Client: The site I'm looking at features a phenylalanine on a helix, with a tryptophan and a glutamate nearby. It belongs to a putative PIN-family toxin of a toxin-antitoxin system from Pseudomonadota, and the binder is a nanobody.

Target sequence: MRVVLDTNVVVSGLMLPASRPGRILAAWEAGLFLLVTSDDLLAELADVLDQPKIRRRVRWSKDSIDDYVSTMRAFSHVVNARQYRRPIVRDINDDIVLATMVAGRADWLVTGDKDFLVLAEGYPILSPAAFWLRHGW

Starting nanobody: QVQLQESGGGLVQAGGSLRLSCAASGSIFGGFFMTWYRQAPGKQREWVATMQGSGRTAYASSVEGRFTLSRDNAKNTVYLQMNSLKPEDTAVYYCNLLRQGREYWGQGTQVTVSS

The two are predicted to dock like this:
Amino acid sequence: MRVVLDTNVVVSGLMLPASRPGRILAAWEAGLFLLVTSDDLLAELADVLDQPKIRRRVRWSKDSIDDYVSTMRAFSHVVNARQYRRPIVRDINDDIVLATMVAGRADWLVTGDKDFLVLAEGYPILSPAAFWLRHGW
Amino acid sequence: QVQLQESGGGLVQAGGSLRLSCAASGSIFGGFFMTWYRQAPGKQREWVATMQGSGRTAYASSVEGRFTLSRDNAKNTVYLQMNSLKPEDTAVYYCNLLRQGREYWGQGTQVTVSS
């Protein structure tokens, strides 16, 4: 099963390990699904983890952020999403997470973003809660 | 909490072999990554190899083909078999466990490869 995780799902999982995002990250760490990502999403994750408010919560050094992102890259299916950018949602032009989902032929995109969740009728998009309920490890 | 204990370091001649062990103890459930890093004096820490909870592995290009990760699930231990050792492999080797946003580090084990 190939899954894209929105950046905020990853960050929430790191801050709150017992939450549904946290349990989804634990499933990935166990190898229960293949994480699909792109260098653009990995760069976004690194930038968000380095923000002062996030660094105070997660308490990682810059080296630990770089180690985590490098590990994620090594244990994910990394795709080039820039050639697959499509304006699927007019208010989210050139969104890299949707392009990554398409380029990687992901079975699911997991996101809490309501702008993506309104597309669920036509696209394989689930909230963290809905994904956990459906696949429940 | 998780505790890590490395062992198996020592002095070996170039071309020789060593097997490092990283034993994890404590409350370990769910998935995690086990990683070996190394650091020579005056140099930055270098990634060596990582194992995912599934047993899937990745290696740095400098060690690929010479070093092999393996795992004993009954002992919660990951091994690094180091073959064809070179003086450039001389370093303190550190075991790291990453689980749910938490990092755990061992104390390190010295590997010295003489020419």

How do they meet?

Consultant: Every structure and binding effect here is a computed prediction, with no experimental measurement behind it. Numbering is sequential along each chain. The target's Phe75 lies against the nanobody's Phe33 in CDR1 and Thr50, Gln52, Arg56 and Ala58 in CDR2. Framework Arg45 forms a salt bridge with target Asp67, while CDR3 reaches target Pro17, Trp60 and Tyr68.

Client: What does Phe32Gly/Phe33His/Thr57Asp do to the nanobody?

Consultant: It is expected to reduce affinity sharply, and no reliable binding pose emerges. Phe33 rests against target Trp28, Glu29, Thr71 and Phe75, whereas Phe32 and Thr57 only graze the target. A smaller, polar histidine may suit that largely nonpolar patch poorly, though any of the mutations could contribute.

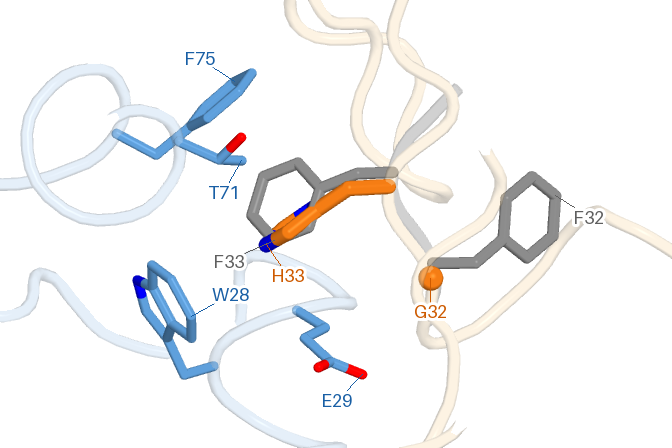
Phe33His and Phe32Gly beside target Trp28, Glu29, Thr71 and Phe75, with old side chains gray, new ones orange and target residues blue. Dashes in these pictures mark polar contacts in a single prediction; the text follows the consensus of the predictions, so the two can differ.

Client: And Gln52Tyr/Gly53Lys?

Consultant: This variant is also expected to reduce affinity greatly, with no dependable pose. In the parent, the best design so far, Gln52 hydrogen-bonds to the backbone of target Trp28, and Gly53 makes a backbone-to-backbone hydrogen bond with target Glu29. Larger side chains could crowd so close an approach.

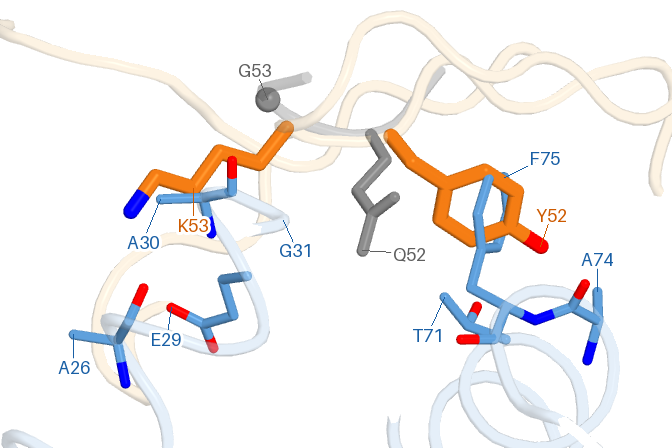
Gln52Tyr/Gly53Lys laid onto the parent's pose, near target Glu29, Ala30, Gly31 and Phe75.

Client: What about Gly31Trp/Arg99Lys?

Consultant: The pair is expected to reduce affinity. Tryptophan presses on target Ala30, which the glycine only brushed, and lysine stays as marginal to target Glu29 as arginine was. Nanobody Leu98 also gains contact with target Trp60, so the contacts don't explain the loss.

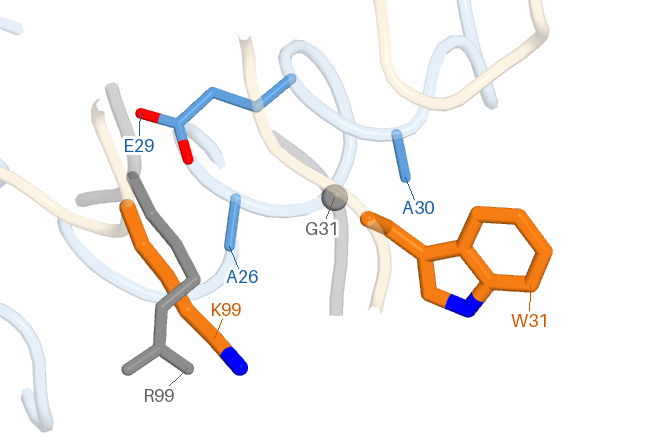
Gly31Trp/Arg99Lys with target Ala26, Glu29 and Ala30.

Client: How does Glu103Thr fare?

Consultant: It is expected to enhance affinity, and it becomes the parent. Glu103 in CDR3 hydrogen-bonds to target Ser64 but puts a negative charge close to target Asp67. Neutral threonine only skims target Trp60, so relief of that repulsion probably outweighs the lost bond.

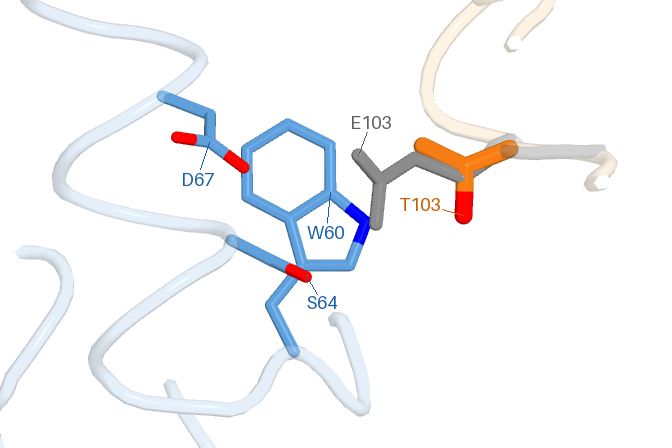
Glu103Thr with target Trp60, Ser64 and Asp67.

Client: What about Gly31Ser?

Consultant: That is expected to reduce affinity, although serine also settles against target Ala30. Since both a large and a small replacement appear in losing variants, CDR1 may need glycine's backbone freedom here.

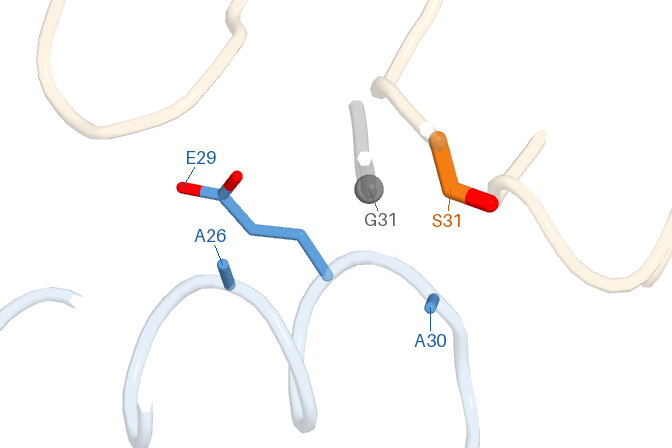
Gly31Ser near target Ala26, Glu29 and Ala30.

Client: And Phe33Tyr?

Consultant: This mutation alone is expected to reduce affinity drastically, leaving no credible pose. Tyrosine adds only a hydroxyl, which suggests that the space among target Trp28, Glu29, Thr71 and Phe75 lacks either room or a partner for it.

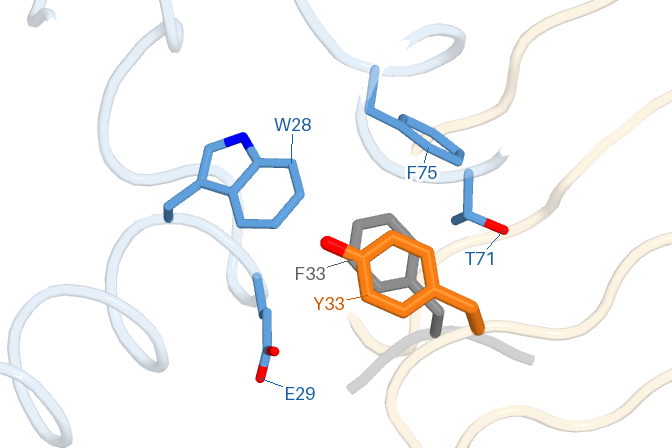
Phe33Tyr among target Trp28, Glu29, Thr71 and Phe75.

Client: What happens with Gly31Ser/Leu98His/Arg99Glu?

Consultant: Together they are expected to reduce affinity greatly. His98 keeps leucine's contacts with target Trp60 and Tyr68 and adds a hydrogen bond to target Glu29, while Ser31 leans on target Ala26. Other polar contacts appear, but nanobody Gly53 loses its backbone bond and Glu99 has no stable partner. Swapping a positive charge for a negative one near target Glu29 may add to the cost already seen for Gly31Ser.

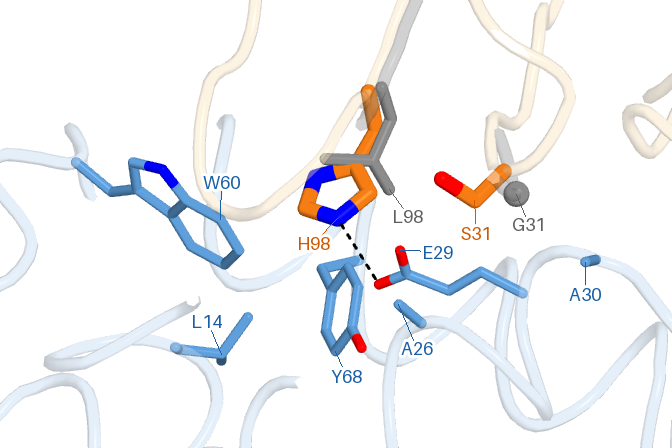
Leu98His and Gly31Ser with target Ala26, Glu29, Trp60 and Tyr68.

Client: And Phe32Lys/Phe33Asn?

Consultant: The variant is expected to reduce affinity steeply, and its placement is uncertain. Phe32 has only glancing contact with target Glu29 and Ala30, so the likelier cause is trading the well-packed ring of Phe33 for a small amide.

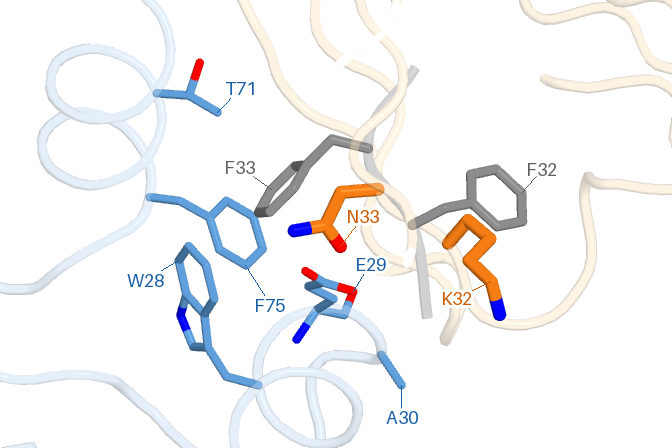
Phe33Asn and Phe32Lys near target Trp28, Glu29, Ala30 and Phe75.

Client: How about Phe33Met/Ser54Thr?

Consultant: These are expected to reduce affinity substantially, though a pose survives. Methionine still meets target Trp28, Glu29 and Phe75 but misses Thr71. Thr54 hydrogen-bonds to the backbone of target Ala30, and nanobody Tyr37 and Trp47 find new contacts, yet the Gly53 backbone bond disappears. A flexible chain may seat the nanobody differently from a flat ring.

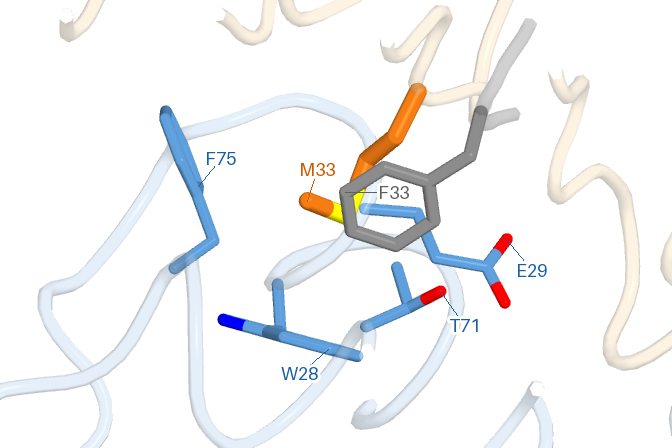
Phe33Met with target Trp28, Glu29, Thr71 and Phe75.

Client: What of Phe33Tyr/Thr50Gln/Gly101Ser?

Consultant: Again, it is expected to reduce affinity heavily, with no trustworthy pose. In the parent, Thr50 lies against target Phe75, and Gly101 lightly contacts target Leu14, Glu29 and Trp60. Phe33Tyr has this effect alone, so we learn little about the other mutations.

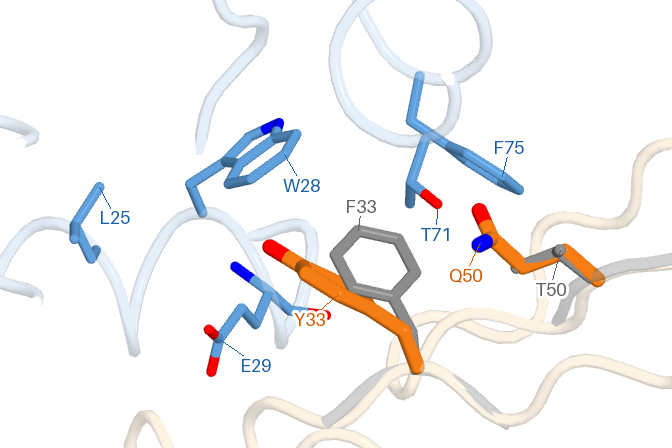
Phe33Tyr and Thr50Gln laid onto the parent's pose, near target Trp28, Glu29, Thr71 and Phe75.

Client: And Phe32Ile/Phe33Pro/Leu98Phe?

Consultant: This combination is expected to reduce affinity severely and gives no convincing arrangement. Proline removes the aromatic ring and constrains the backbone, while Phe98 adds bulk where leucine meets target Trp60 and Tyr68. Hydrophobic character alone seems insufficient, though the effects can't be separated.

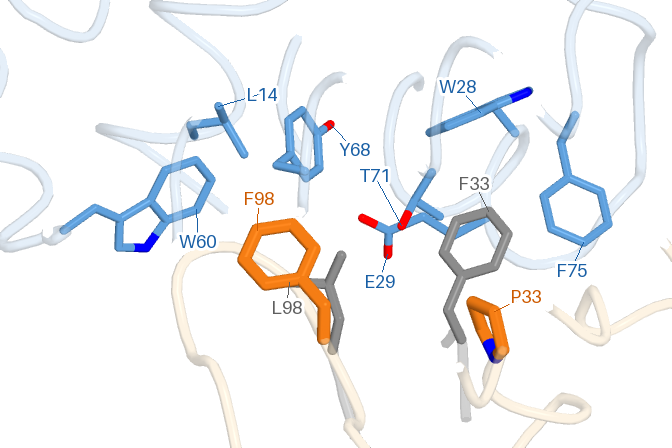
Leu98Phe and Phe33Pro with target Trp28, Trp60, Tyr68 and Phe75.

Client: What does Ser54Asp do?

Consultant: It is expected to leave affinity about unchanged, so the parent stays. Serine only brushes target Ala30 and Gly31, while aspartate makes a backbone hydrogen bond to the first and rests on the second. The cost of partly shielding a charge from water may offset those gains.

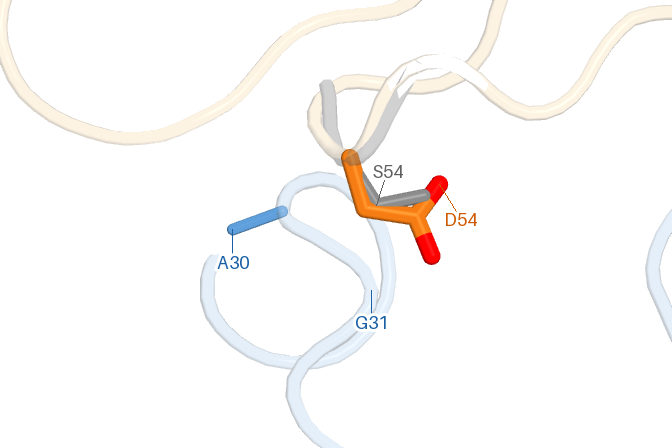
Ser54Asp beside target Ala30 and Gly31.

Client: And Phe33Thr/Arg99Tyr?

Consultant: That variant is expected to reduce affinity by a wide margin, without a reliable pose. Arg99 hardly reaches target Glu29, so the more plausible problem is that threonine cannot cover the patch between target Trp28 and Phe75 as Phe33 does.

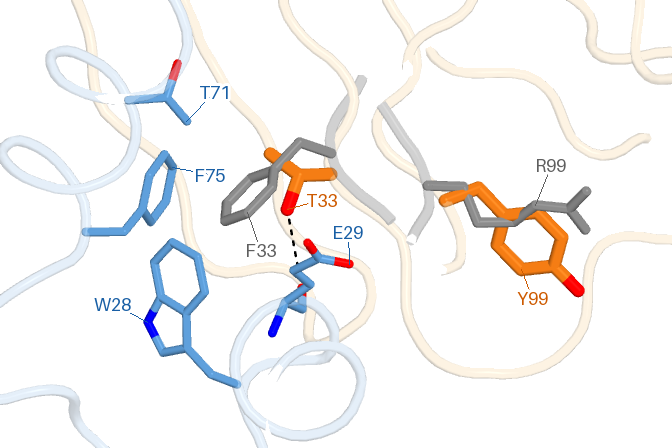
Phe33Thr/Arg99Tyr with target Trp28, Glu29, Thr71 and Phe75.

Client: What about Gly53Leu/Gln100Pro?

Consultant: They are expected to reduce affinity greatly, with no clear binding mode. Both parent residues hydrogen-bond to target Glu29 through their backbones. Leucine may crowd CDR2, and proline, which lacks a backbone NH, could disrupt the bond from CDR3.

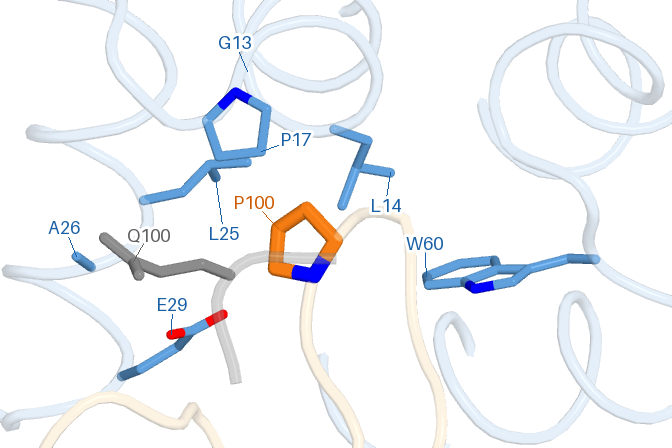
Gln100Pro laid onto the parent's pose, near target Pro17, Ala26, Glu29 and Trp60.

Client: How does Ile28Leu/Gln52Asn/Thr103Phe compare?

Consultant: It is expected to enhance affinity, and all three mutations carry forward. Phe103 lies against target Trp60, Ser64 and Asp67, where threonine made only slight contact. The shorter Asn52 stays on target Phe75 but gives up the bond to target Trp28, and nanobody Gln100 loses its bond to target Glu29. Nanobody position 28 has no lasting contact either way. The new aromatic packing is the likeliest benefit, but it isn't tested alone.

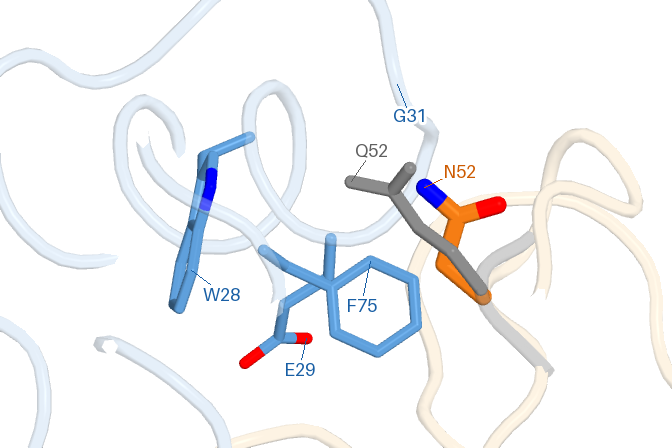
Gln52Asn with target Trp28, Glu29, Gly31 and Phe75.

Client: And Met34Leu/Gln100Asp?

Consultant: This pair is expected to enhance affinity, giving a new parent. Asp100 sits against target Pro17, which glutamine now only grazes, so the shorter side chain may fit better despite its charge. Nanobody position 34 makes no consistent target contact, but could contribute through the fold.

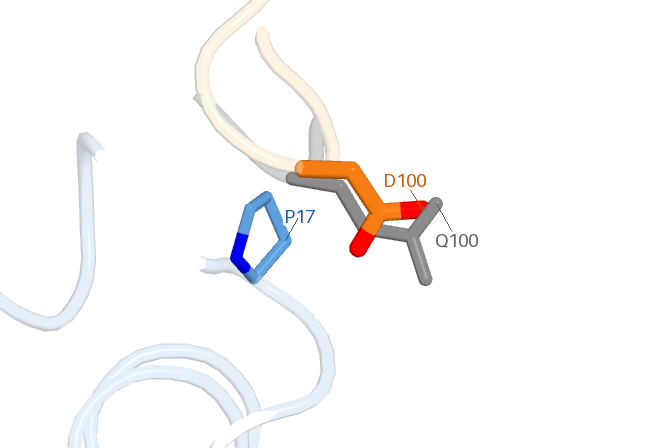
Gln100Asp beside target Pro17.

Client: What about Gly53His/Ser54Gln/Arg56Leu?

Consultant: Those are expected to reduce affinity strongly. His53 loses the backbone bond to target Glu29, and Leu56 retains little of arginine's contact with target Phe75, although Gln54 bonds to the backbone of target Ala30. Nanobody Asp100 also leaves target Pro17 and lies near the like-charged Glu29, which suggests the interface has shifted.

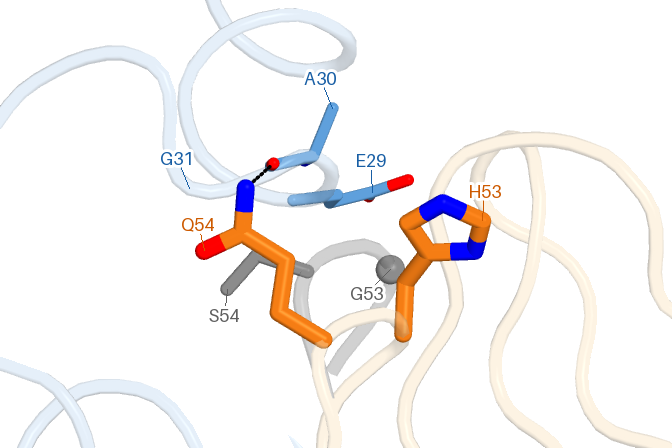
Ser54Gln and Gly53His with target Glu29, Ala30 and Gly31.

Client: And Gly53Arg?

Consultant: By itself it is expected to reduce affinity greatly. Arginine keeps the backbone bond to target Glu29 and adds contact with target Ala30, so the contacts offer no explanation. Every variant replacing this glycine fares far worse, which suggests the turn needs its small size or unusual backbone angles.

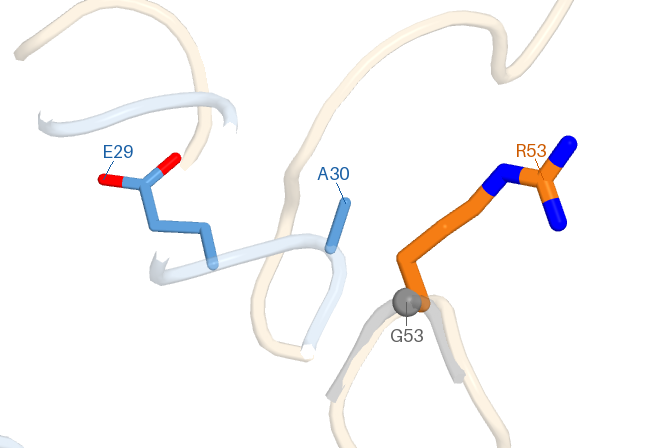
Gly53Arg beside target Glu29 and Ala30.

Client: Which design is best overall?

Consultant: The one carrying Ile28Leu/Met34Leu/Gln52Asn/Gln100Asp/Glu103Phe relative to the start. It is expected to enhance affinity greatly, and its interface is predicted with confidence.

Final nanobody: QVQLQESGGGLVQAGGSLRLSCAASGSLFGGFFLTWYRQAPGKQREWVATMNGSGRTAYASSVEGRFTLSRDNAKNTVYLQMNSLKPEDTAVYYCNLLRDGRFYWGQGTQVTVSS

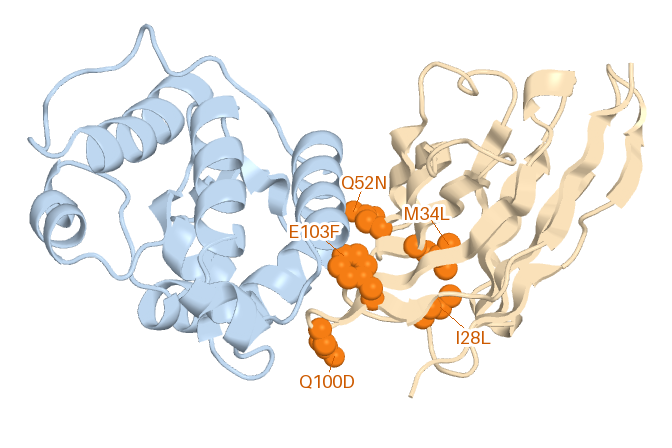
The whole final complex, with the target pale blue, the nanobody pale orange and side chains that differ from the start as orange spheres.

Client: So what does this target want from a binder?

Consultant: The predictions favor phenylalanine at nanobody position 33, against target Trp28, Glu29, Thr71 and Phe75, with Thr50, Asn52, Arg56 and Ala58 also gathered around Phe75. They favor glycine at nanobody positions 31 and 53, the latter bonding backbone to backbone with target Glu29. The best design also keeps Arg45 paired with target Asp67, Leu98 on target Tyr68 and the Gly101 backbone bonded to target Trp60.

Position 103 does better uncharged. Phenylalanine there, against target Trp60 and Ser64, and aspartate at 100, against target Pro17, both appear favorable, though each arrives with other mutations. The predictions argue against a negative charge beside target Asp67, a side chain at nanobody position 31 or 53, and even an added hydroxyl on Phe33. An extra contact or hydrogen bond is not enough by itself to raise predicted affinity.